# A Three-Helix Minibinder on an Adenine Phosphoribosyltransferase

The binder covers a mixed surface of its target: greasy aromatic side chains at the centre, with lysines, acidic residues and a threonine-rich loop around them. The target is adenine phosphoribosyltransferase from an unclassified Candidatus Gracilibacteria, and the chain shown may be one domain of it. Everything said here about structure or binding comes from computational prediction, not from measurement.

Target sequence: MDYKQHIREVIDFPKPGINFKDITTLIQKPEVFRACVDELALLIQDADVIIGLDARGFLFAGALAYKLNKPLAVVRKAGKLPYKTISIDYELEYGKNTFELNIDAVKPGDKVAIIDDLLATGGTARAACELVKRLGGEVSSVNCVVNLPFLFGEEFLKEYTVNCLVRY

Starting binder sequence: SIKALIKAFESANDEEKAEYVPLFQEMAKDLVAEIKELPEGSEEKKEKEKAFSLLRQVVAIYAGYDEDGLDHFSYPASK

Here is the predicted structure of the unmutated complex.
Amino acid sequence: MDYKQHIREVIDFPKPGINFKDITTLIQKPEVFRACVDELALLIQDADVIIGLDARGFLFAGALAYKLNKPLAVVRKAGKLPYKTISIDYELEYGKNTFELNIDAVKPGDKVAIIDDLLATGGTARAACELVKRLGGEVSSVNCVVNLPFLFGEEFLKEYTVNCLVRY
Amino acid sequence: SIKALIKAFESANDEEKAEYVPLFQEMAKDLVAEIKELPEGSEEKKEKEKAFSLLRQVVAIYAGYDEDGLDHFSYPASK
Repeated sequence: MDYKQHIREVIDFPKPGINFKDITTLIQKPEVFRACVDELALLIQDADVIIGLDARGFLFAGALAYKLNKPLAVVRKAGKLPYKTISIDYELEYGKNTFELNIDAVKPGDKVAIIDDLLATGGTARAACELVKRLGGEVSSVNCVVNLPFLFGEEFLKEYTVNCLVRY
Repeated sequence: SIKALIKAFESANDEEKAEYVPLFQEMAKDLVAEIKELPEGSEEKKEKEKAFSLLRQVVAIYAGYDEDGLDHFSYPASK
């Protein structure tokens, strides 16, 4: 399916020269949303655990976990998970993001599929991959609907298998 | 220097900032190639990795794809 026709482009948003990719029009179309989930499901069949990234990744990860009947866990920004966690800092020049995963989300030897809606810089995805490895899991793939190459997320994740349905 | 270019970008108006984006994108592409050729753990590699991260962060914030929900860019900046 050609998903680009279902992704709204917002011209000069949020700033001049940016054609923002808005996936809300895609998820509003049940047949298109189902097609995205079905295609992603084929890519992650070997995973033992599905992990959705905060917050828009949850939309696809939840559907995938239901479809495949597989465990679902989430990576969240620090302070949003109530049980025991491990955390990692994704350090930025203008600040720092800290991401958390529950200590019981992944067992040693689990194959893990990371799910997000969009790959931009790859910072959250890389943090998630490192959290999985700290729990003894293996990242089988990083999966997203949209890839934005102008932010070099794939290069930041070059150690991992990265799948996307749409590439701009 | 990259720090000087970023300071010029930060002082620019939005139309001028839009012109920096392709420049930063090309610089980031060159840095990827340079970093690939450098020894793991070297100071030069670390310096170039910082520059690469900084350029991508600046562009991501401008484009509204920042992954830090703390700055209201989690999903398109407020209208």

On the target, F150, L151, F152 and F156 form the greasy centre. K15 and P16 lie in one flanking loop, E93 and Y94 in another, and T121 in a third, while K77 adds positive charge. The binder's helices 2 and 3 supply most of the contacts, helped by helix 1 and the C-terminal loop. Each candidate below is compared with the parent sequence, meaning the best design so far.

## From the K15 loop to the Y94 loop

The first candidate combines D14N, K29F and I61M. In the parent sequence, helix 2 places D14 against K15 and P16, with a salt bridge to K15, and K29 against F152. On helix 3, I61 rests on Y94. Here's my read on D14N + K29F + I61M: probably a loss in affinity, so the parent sequence stays. N14 keeps P16 but loses the salt bridge, as expected for a neutral side chain. F29 and M61 hold their old contacts, so the blame can't be assigned to one change.

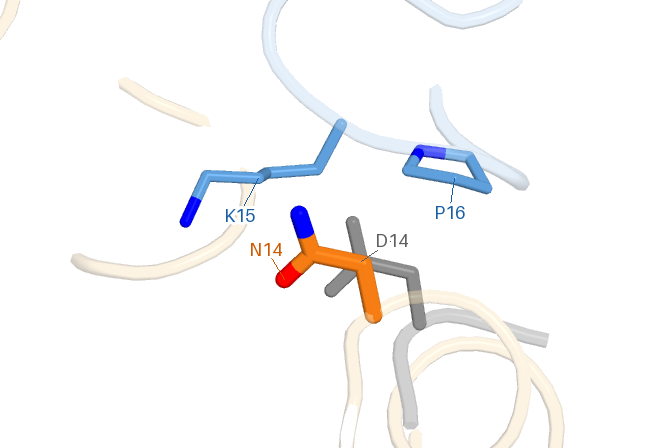
Close-up of D14N beside the target's K15 and P16, with the old side chain in gray, the new one in orange and the target's residues in blue. These views use one predicted model apiece and draw its polar contacts as dashes; the text counts only contacts that most of the models share.

The next candidate carries V32I, Q57A and S74E. V32 on helix 2 touches E155; Q57 on helix 3 lies against L92 and Y94 and hydrogen-bonds to the backbone of E93; S74, in the loop, only grazes the binder's own surroundings near the interface. Think of V32I + Q57A + S74E as a neutral edit for binding, by prediction; it is not carried forward. I32 adds F152 to its contact with E155, while A57 keeps only L92. The larger greasy side chain at 32 may offset what the short alanine gives up.

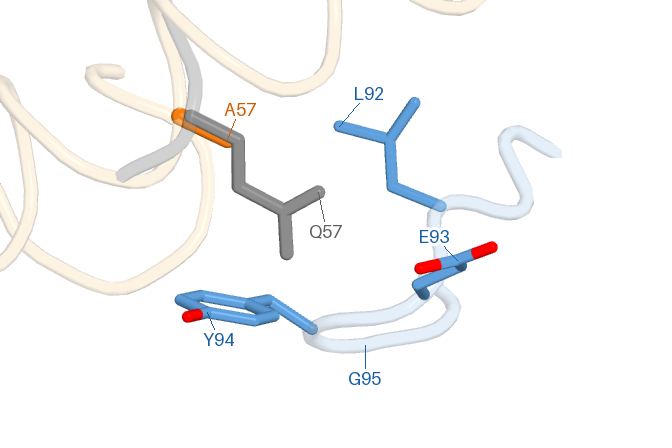
Close-up of Q57A with the target's L92, E93, Y94 and G95.

Now K29P, E67R and L70I. K29 still covers F152. E67, in the loop, hydrogen-bonds to T121 and T124 and to the backbone of G123 and T124, and L70 has no steady contact. In silico, K29P + E67R + L70I should lower affinity for the target, and the parent sequence remains. P29 still meets F152, but R67 has no lasting partner, and I70 gains none. Reversing the charge at 67, close to the target's K77, is a plausible part of the problem, though proline within a helix is another suspect.

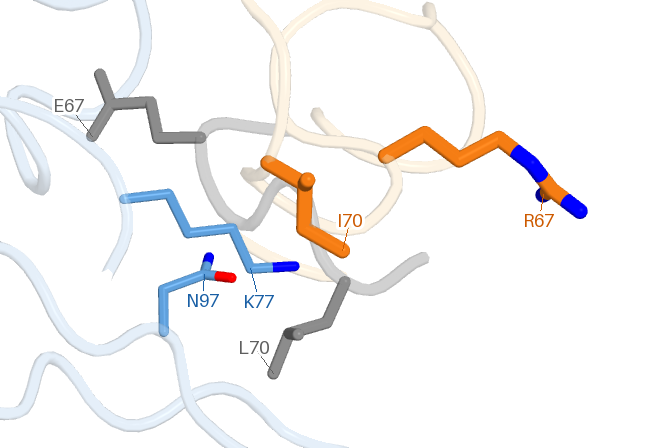
Close-up of E67R and L70I near the target's K77 and N97, with the old binder laid onto the new pose.

## The aromatic patch and the T121 loop

The next candidate has S53H on helix 3 and D71E in the loop. Neither S53 nor D71 makes a steady contact with the target. Mutant S53H + D71E; the target binding is predicted to be enhanced, and this pair becomes part of the parent sequence. H53 now lies against F156, and E71 forms a salt bridge with K77. Q57 loses its hydrogen bond to the backbone of E93. An aromatic ring near F156 and a longer acidic side chain near K77 both make sense, but the two changes were not separated.

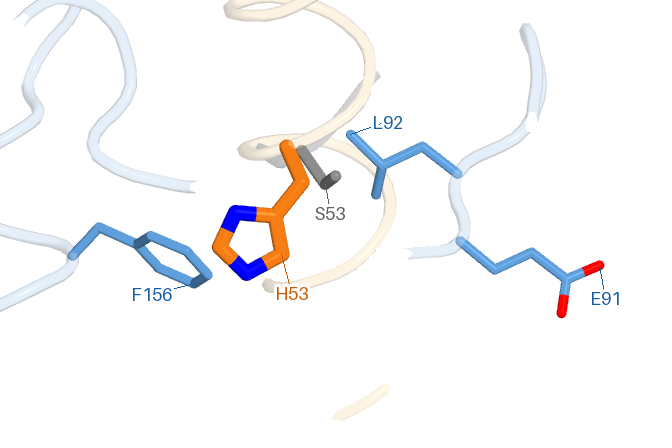
Close-up of S53H with the target's E91, L92 and F156.

On that new parent sequence come Q25I, D66E and D68P. Q25, on helix 2, touches F150; in the loop, D66 has no steady contact and D68 only brushes N97. Here's my read on Q25I + D66E + D68P: probably a gain in affinity, and all three are carried forward. I25 covers both F150 and F152, E66 hydrogen-bonds to the side chain and backbone of T121, and P68 touches nothing steadily. E67 also pairs with K77. A greasy side chain suits the phenylalanines better than a polar one, which may explain part of the gain.

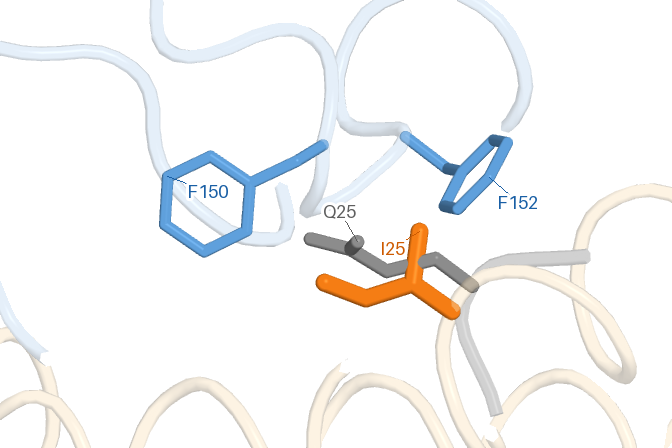
Close-up of Q25I with the target's F150 and F152.

A18L, R56Q and A63M follow. A18 on helix 2 sits against P16. On helix 3, R56 hydrogen-bonds to the backbone of T121 and L151 and lies along T121, F152 and F156, while A63 touches I18. Think of A18L + R56Q + A63M as a downgrade to binding, again by prediction; the parent sequence is kept. L18 shifts to G17, and Q56 keeps its backbone hydrogen bonds but gives up F152 and F156. M63 adds F150. Extra bulk at 18 or 63 may be hard to fit, but this candidate alone can't say.

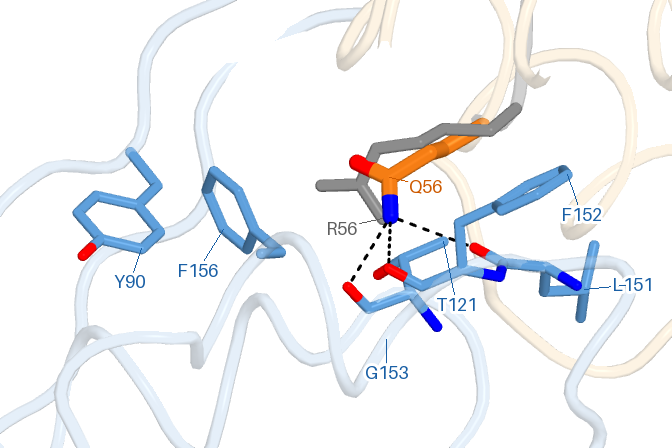
Close-up of R56Q with the target's Y90, T121, L151, F152, G153 and F156.

R56Q returns with E19A and K45Y. R56 has the contacts just described; E19 on helix 2 and K45 on helix 3 have none that last. In silico, E19A + K45Y + R56Q should not alter affinity for the target, and the parent sequence is unchanged. Q56 again keeps the backbone hydrogen bonds while losing the phenylalanines, Y45 gains a hydrogen bond to K158, and A19 gains nothing. R56Q therefore looks tolerable in this company, which shifts suspicion in the previous candidate towards A18L and A63M.

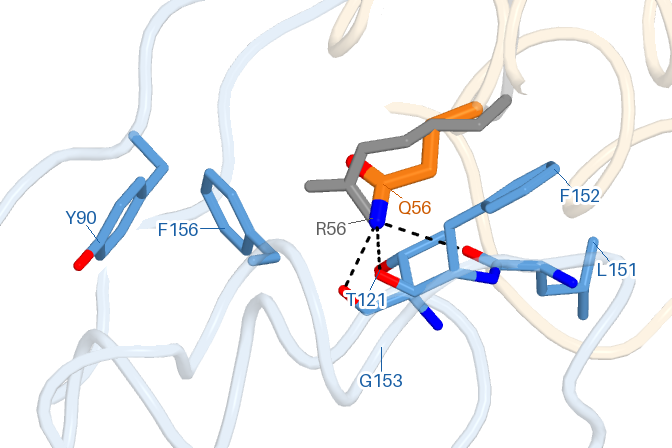
Close-up of R56Q, here alongside E19A and K45Y, with the target's Y90, T121, L151, F152, G153 and F156.

## Helix 2 against P16, and its neighbours

This candidate pairs A18L with H72A. A18 rests on P16, and H72, in the loop, has no steady contact. Mutant A18L + H72A; the target binding is predicted to be strongly diminished, so neither change is kept. The model finds no trustworthy placement for the binder, so there are no new contacts to interpret. Leucine's bulk at 18 is the likelier cause, since H72 touched nothing, but H72A isn't excluded.

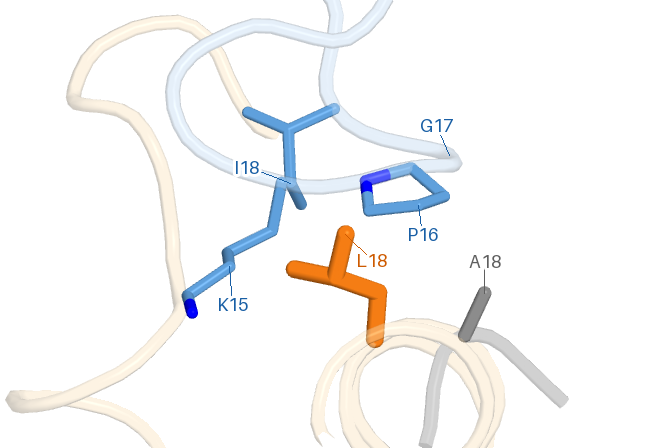
Close-up of A18L by the target's K15, P16, G17 and I18, with the variant laid onto the earlier design's pose.

Next come E10V and D14Y. E10, on helix 1, hydrogen-bonds to Y94 and lies against it; D14 contacts K15 and P16 and forms the salt bridge with K15. Here's my read on E10V + D14Y: probably a large loss in affinity, with the parent sequence retained. V10 still touches Y94 but can't hydrogen-bond through its side chain, and Y14 still covers K15 and P16 without the charge pairing. The whole pose shifts, and V58 and I61 lose Y94. Losing two polar partners at once may contribute.

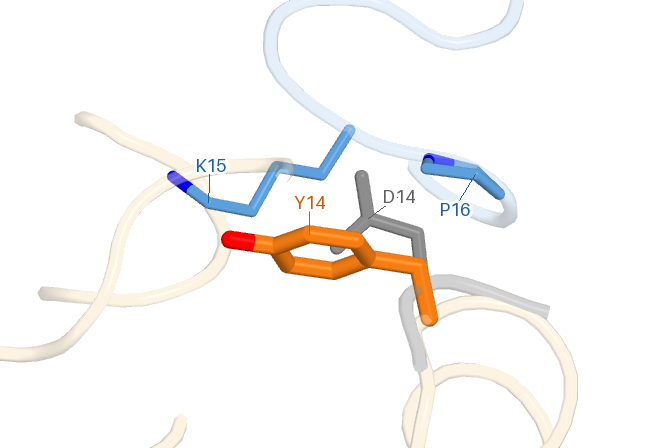
Close-up of D14Y with the target's K15 and P16.

A28M and K36R are both on helix 2. A28 touches F152; K36 has no steady contact. Think of A28M + K36R as a neutral edit for binding, as modelled; the parent sequence stands. M28 keeps F152, and R36 gains a salt bridge with E155. E66 loses its hydrogen bond to the backbone of T121. The added charge pair brings no visible benefit, and the contacts don't show why.

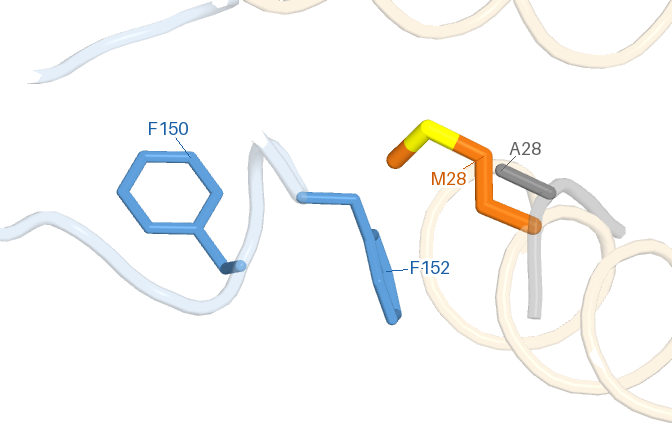
Close-up of A28M with the target's F150 and F152.

The following candidate joins E10D, D14S and Y62K. E10 and D14 have the Y94 and K15 contacts already described, while Y62 on helix 3 lies against K15 and I18 and hydrogen-bonds to the backbone of P16. In silico, E10D + D14S + Y62K should greatly lower affinity for the target, and the parent sequence holds. D10 keeps its hydrogen bond to Y94, S14 has only a faint touch on P16, and K62 turns to Y94. Swapping an aromatic side chain for a positive one beside K15 is a likely contributor.

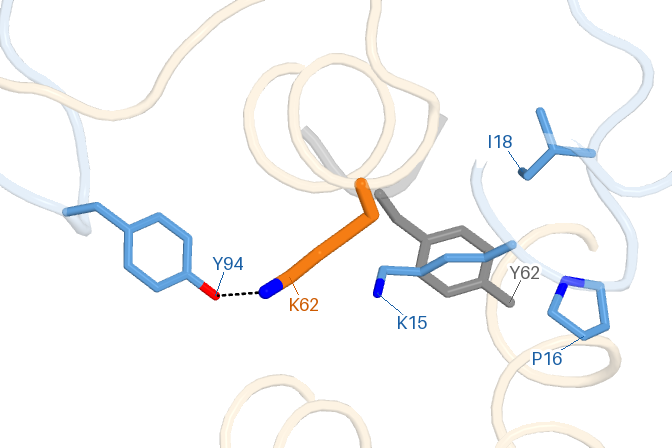
Close-up of Y62K with the target's K15, P16, I18 and Y94.

## The acidic loop, K77 and the phenylalanines

L54M, V58E and E67F come together. On helix 3, L54 covers E93 and Y94 and V58 covers Y94; in the loop, E67 forms a salt bridge with K77. Mutant L54M + V58E + E67F; the target binding is predicted to be severely diminished, and the parent sequence remains. M54 keeps only a weak touch on E93. E58 hydrogen-bonds to Y94 but sits close to E93, and F67 drops the K77 pairing. Like charges at 58 and E93 probably hurt, alongside the lost salt bridge.

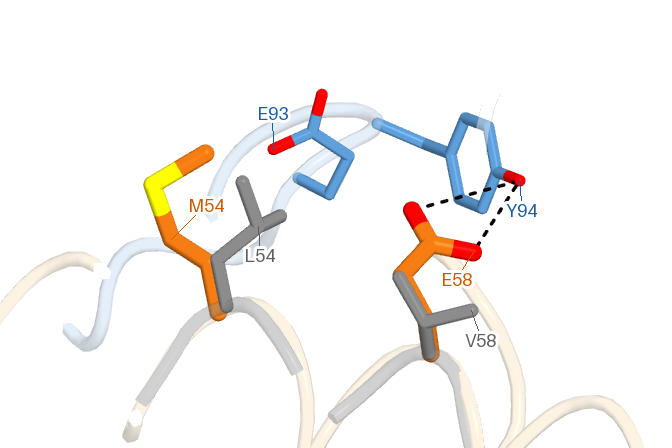
Close-up of V58E and L54M with the target's E93 and Y94.

D14S now appears with Y75R. D14 has its K15 salt bridge and P16 contact; Y75, in the loop, has no steady contact in this parent sequence. Here's my read on D14S + Y75R: probably no real difference, and the parent sequence is retained. S14 still meets P16, R75 finds no lasting partner, and K3 gains a salt bridge with E93. Losing the D14 charge pair is evidently not always costly in the model.

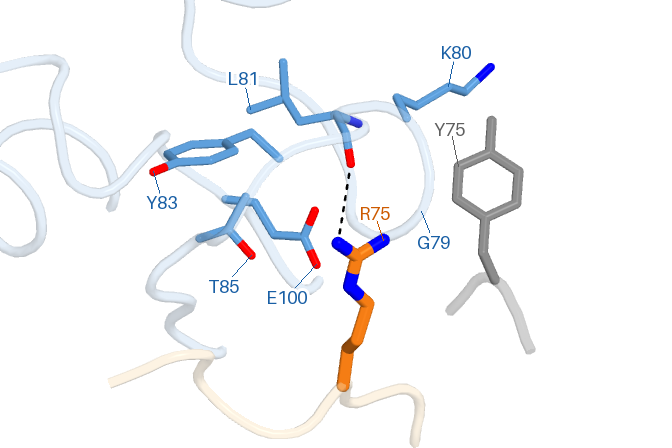
Close-up of Y75R near the target's G79, K80, L81, Y83, T85 and E100, with the old binder laid onto the new pose.

I6L, I25L and A63Q come next. I6 on helix 1 grazes Y94, I25 covers F150 and F152, and A63 touches I18. Think of I6L + I25L + A63Q as a downgrade to binding, by prediction; the parent sequence stays. L6 grazes E93 instead, L25 loses F152, and Q63 keeps I18. Reduced greasy contact at 25 may matter, but the changes are not separated.

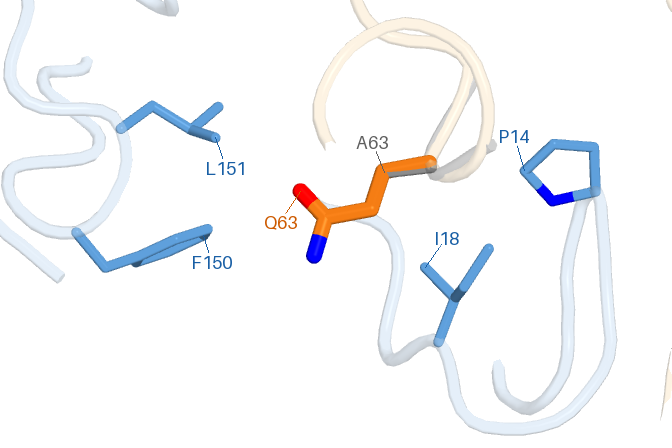
Close-up of A63Q with the target's P14, I18, F150 and L151.

Another candidate has E10Q, A28V and I61L. E10 hydrogen-bonds to Y94, A28 touches F152, and I61 covers Y94. In silico, E10Q + A28V + I61L should not alter affinity for the target, and nothing is carried forward. Q10 keeps the hydrogen bond, and V28 and L61 keep their contacts. Each replacement preserves the basic character of the contact, which fits the result.

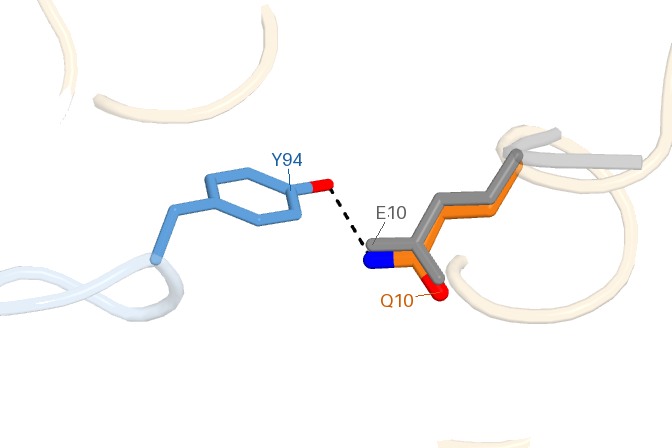
Close-up of E10Q with the target's Y94.

The last candidate brings I25L, V59Y and E66L. I25 covers F150 and F152, V59 on helix 3 covers F150 and L151, and E66 hydrogen-bonds to T121 and its backbone. Mutant I25L + V59Y + E66L; the target binding is predicted to be greatly diminished, leaving the parent sequence in place. L25 loses F152, Y59 adds I18, and L66 only grazes L92 and N97. The pose shifts. A greasy side chain can't replace E66's hydrogen bonds, one plausible reason among several.

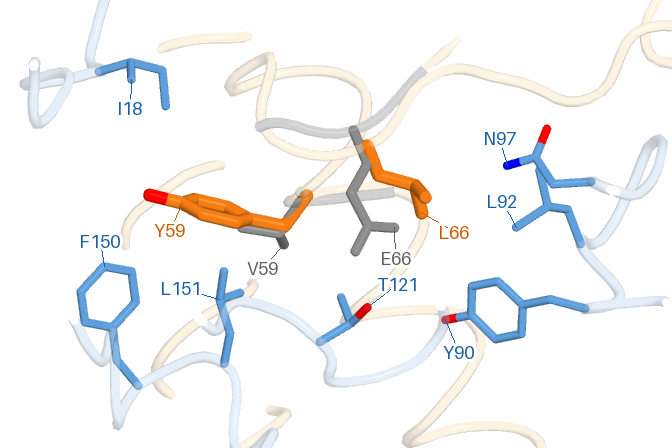
Close-up of V59Y and E66L with the target's I18, Y90, L92, N97, T121, F150 and L151.

## What this target wants from a binder

The best design is the starting sequence with S53H, D71E, Q25I, D66E and D68P, and it is predicted to bind far better than the start.

Final binder sequence: SIKALIKAFESANDEEKAEYVPLFIEMAKDLVAEIKELPEGSEEKKEKEKAFHLLRQVVAIYAGYEEPGLEHFSYPASK

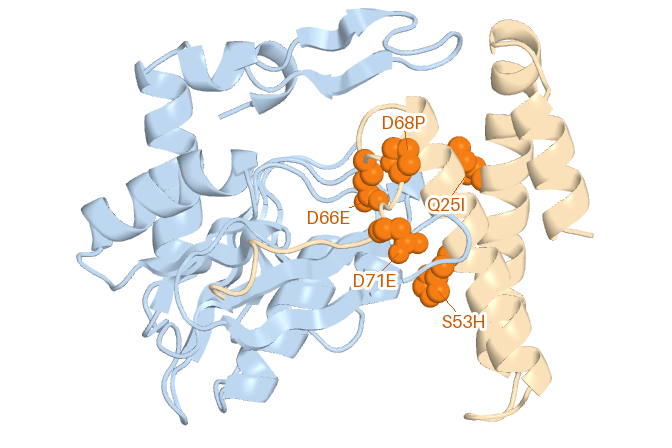
The whole final complex, with the target in pale blue, the binder in pale orange and the side chains that differ from the start as orange spheres.

The predictions favor a greasy face on helices 2 and 3. Isoleucine at 25 suits F150 and F152; leucine there appears only in losing combinations. Position 28 accepts alanine, valine or methionine against F152. Small side chains look safest at 18, where leucine loses both times, and V58 should probably stay uncharged beside E93. Y62 is best left aromatic near K15.

Around that face, the predictions favor selective polarity. Position 10 does well with glutamate or glutamine reaching Y94. Acidic side chains at 66 and 67 suit T121 and K77, and replacing either coincides with a loss. D14 is less clear: its salt bridge with K15 looks useful, yet serine is tolerated in one pairing. R56 and Q57 also have some freedom. Most changes were tested in company, so these are leanings rather than rules.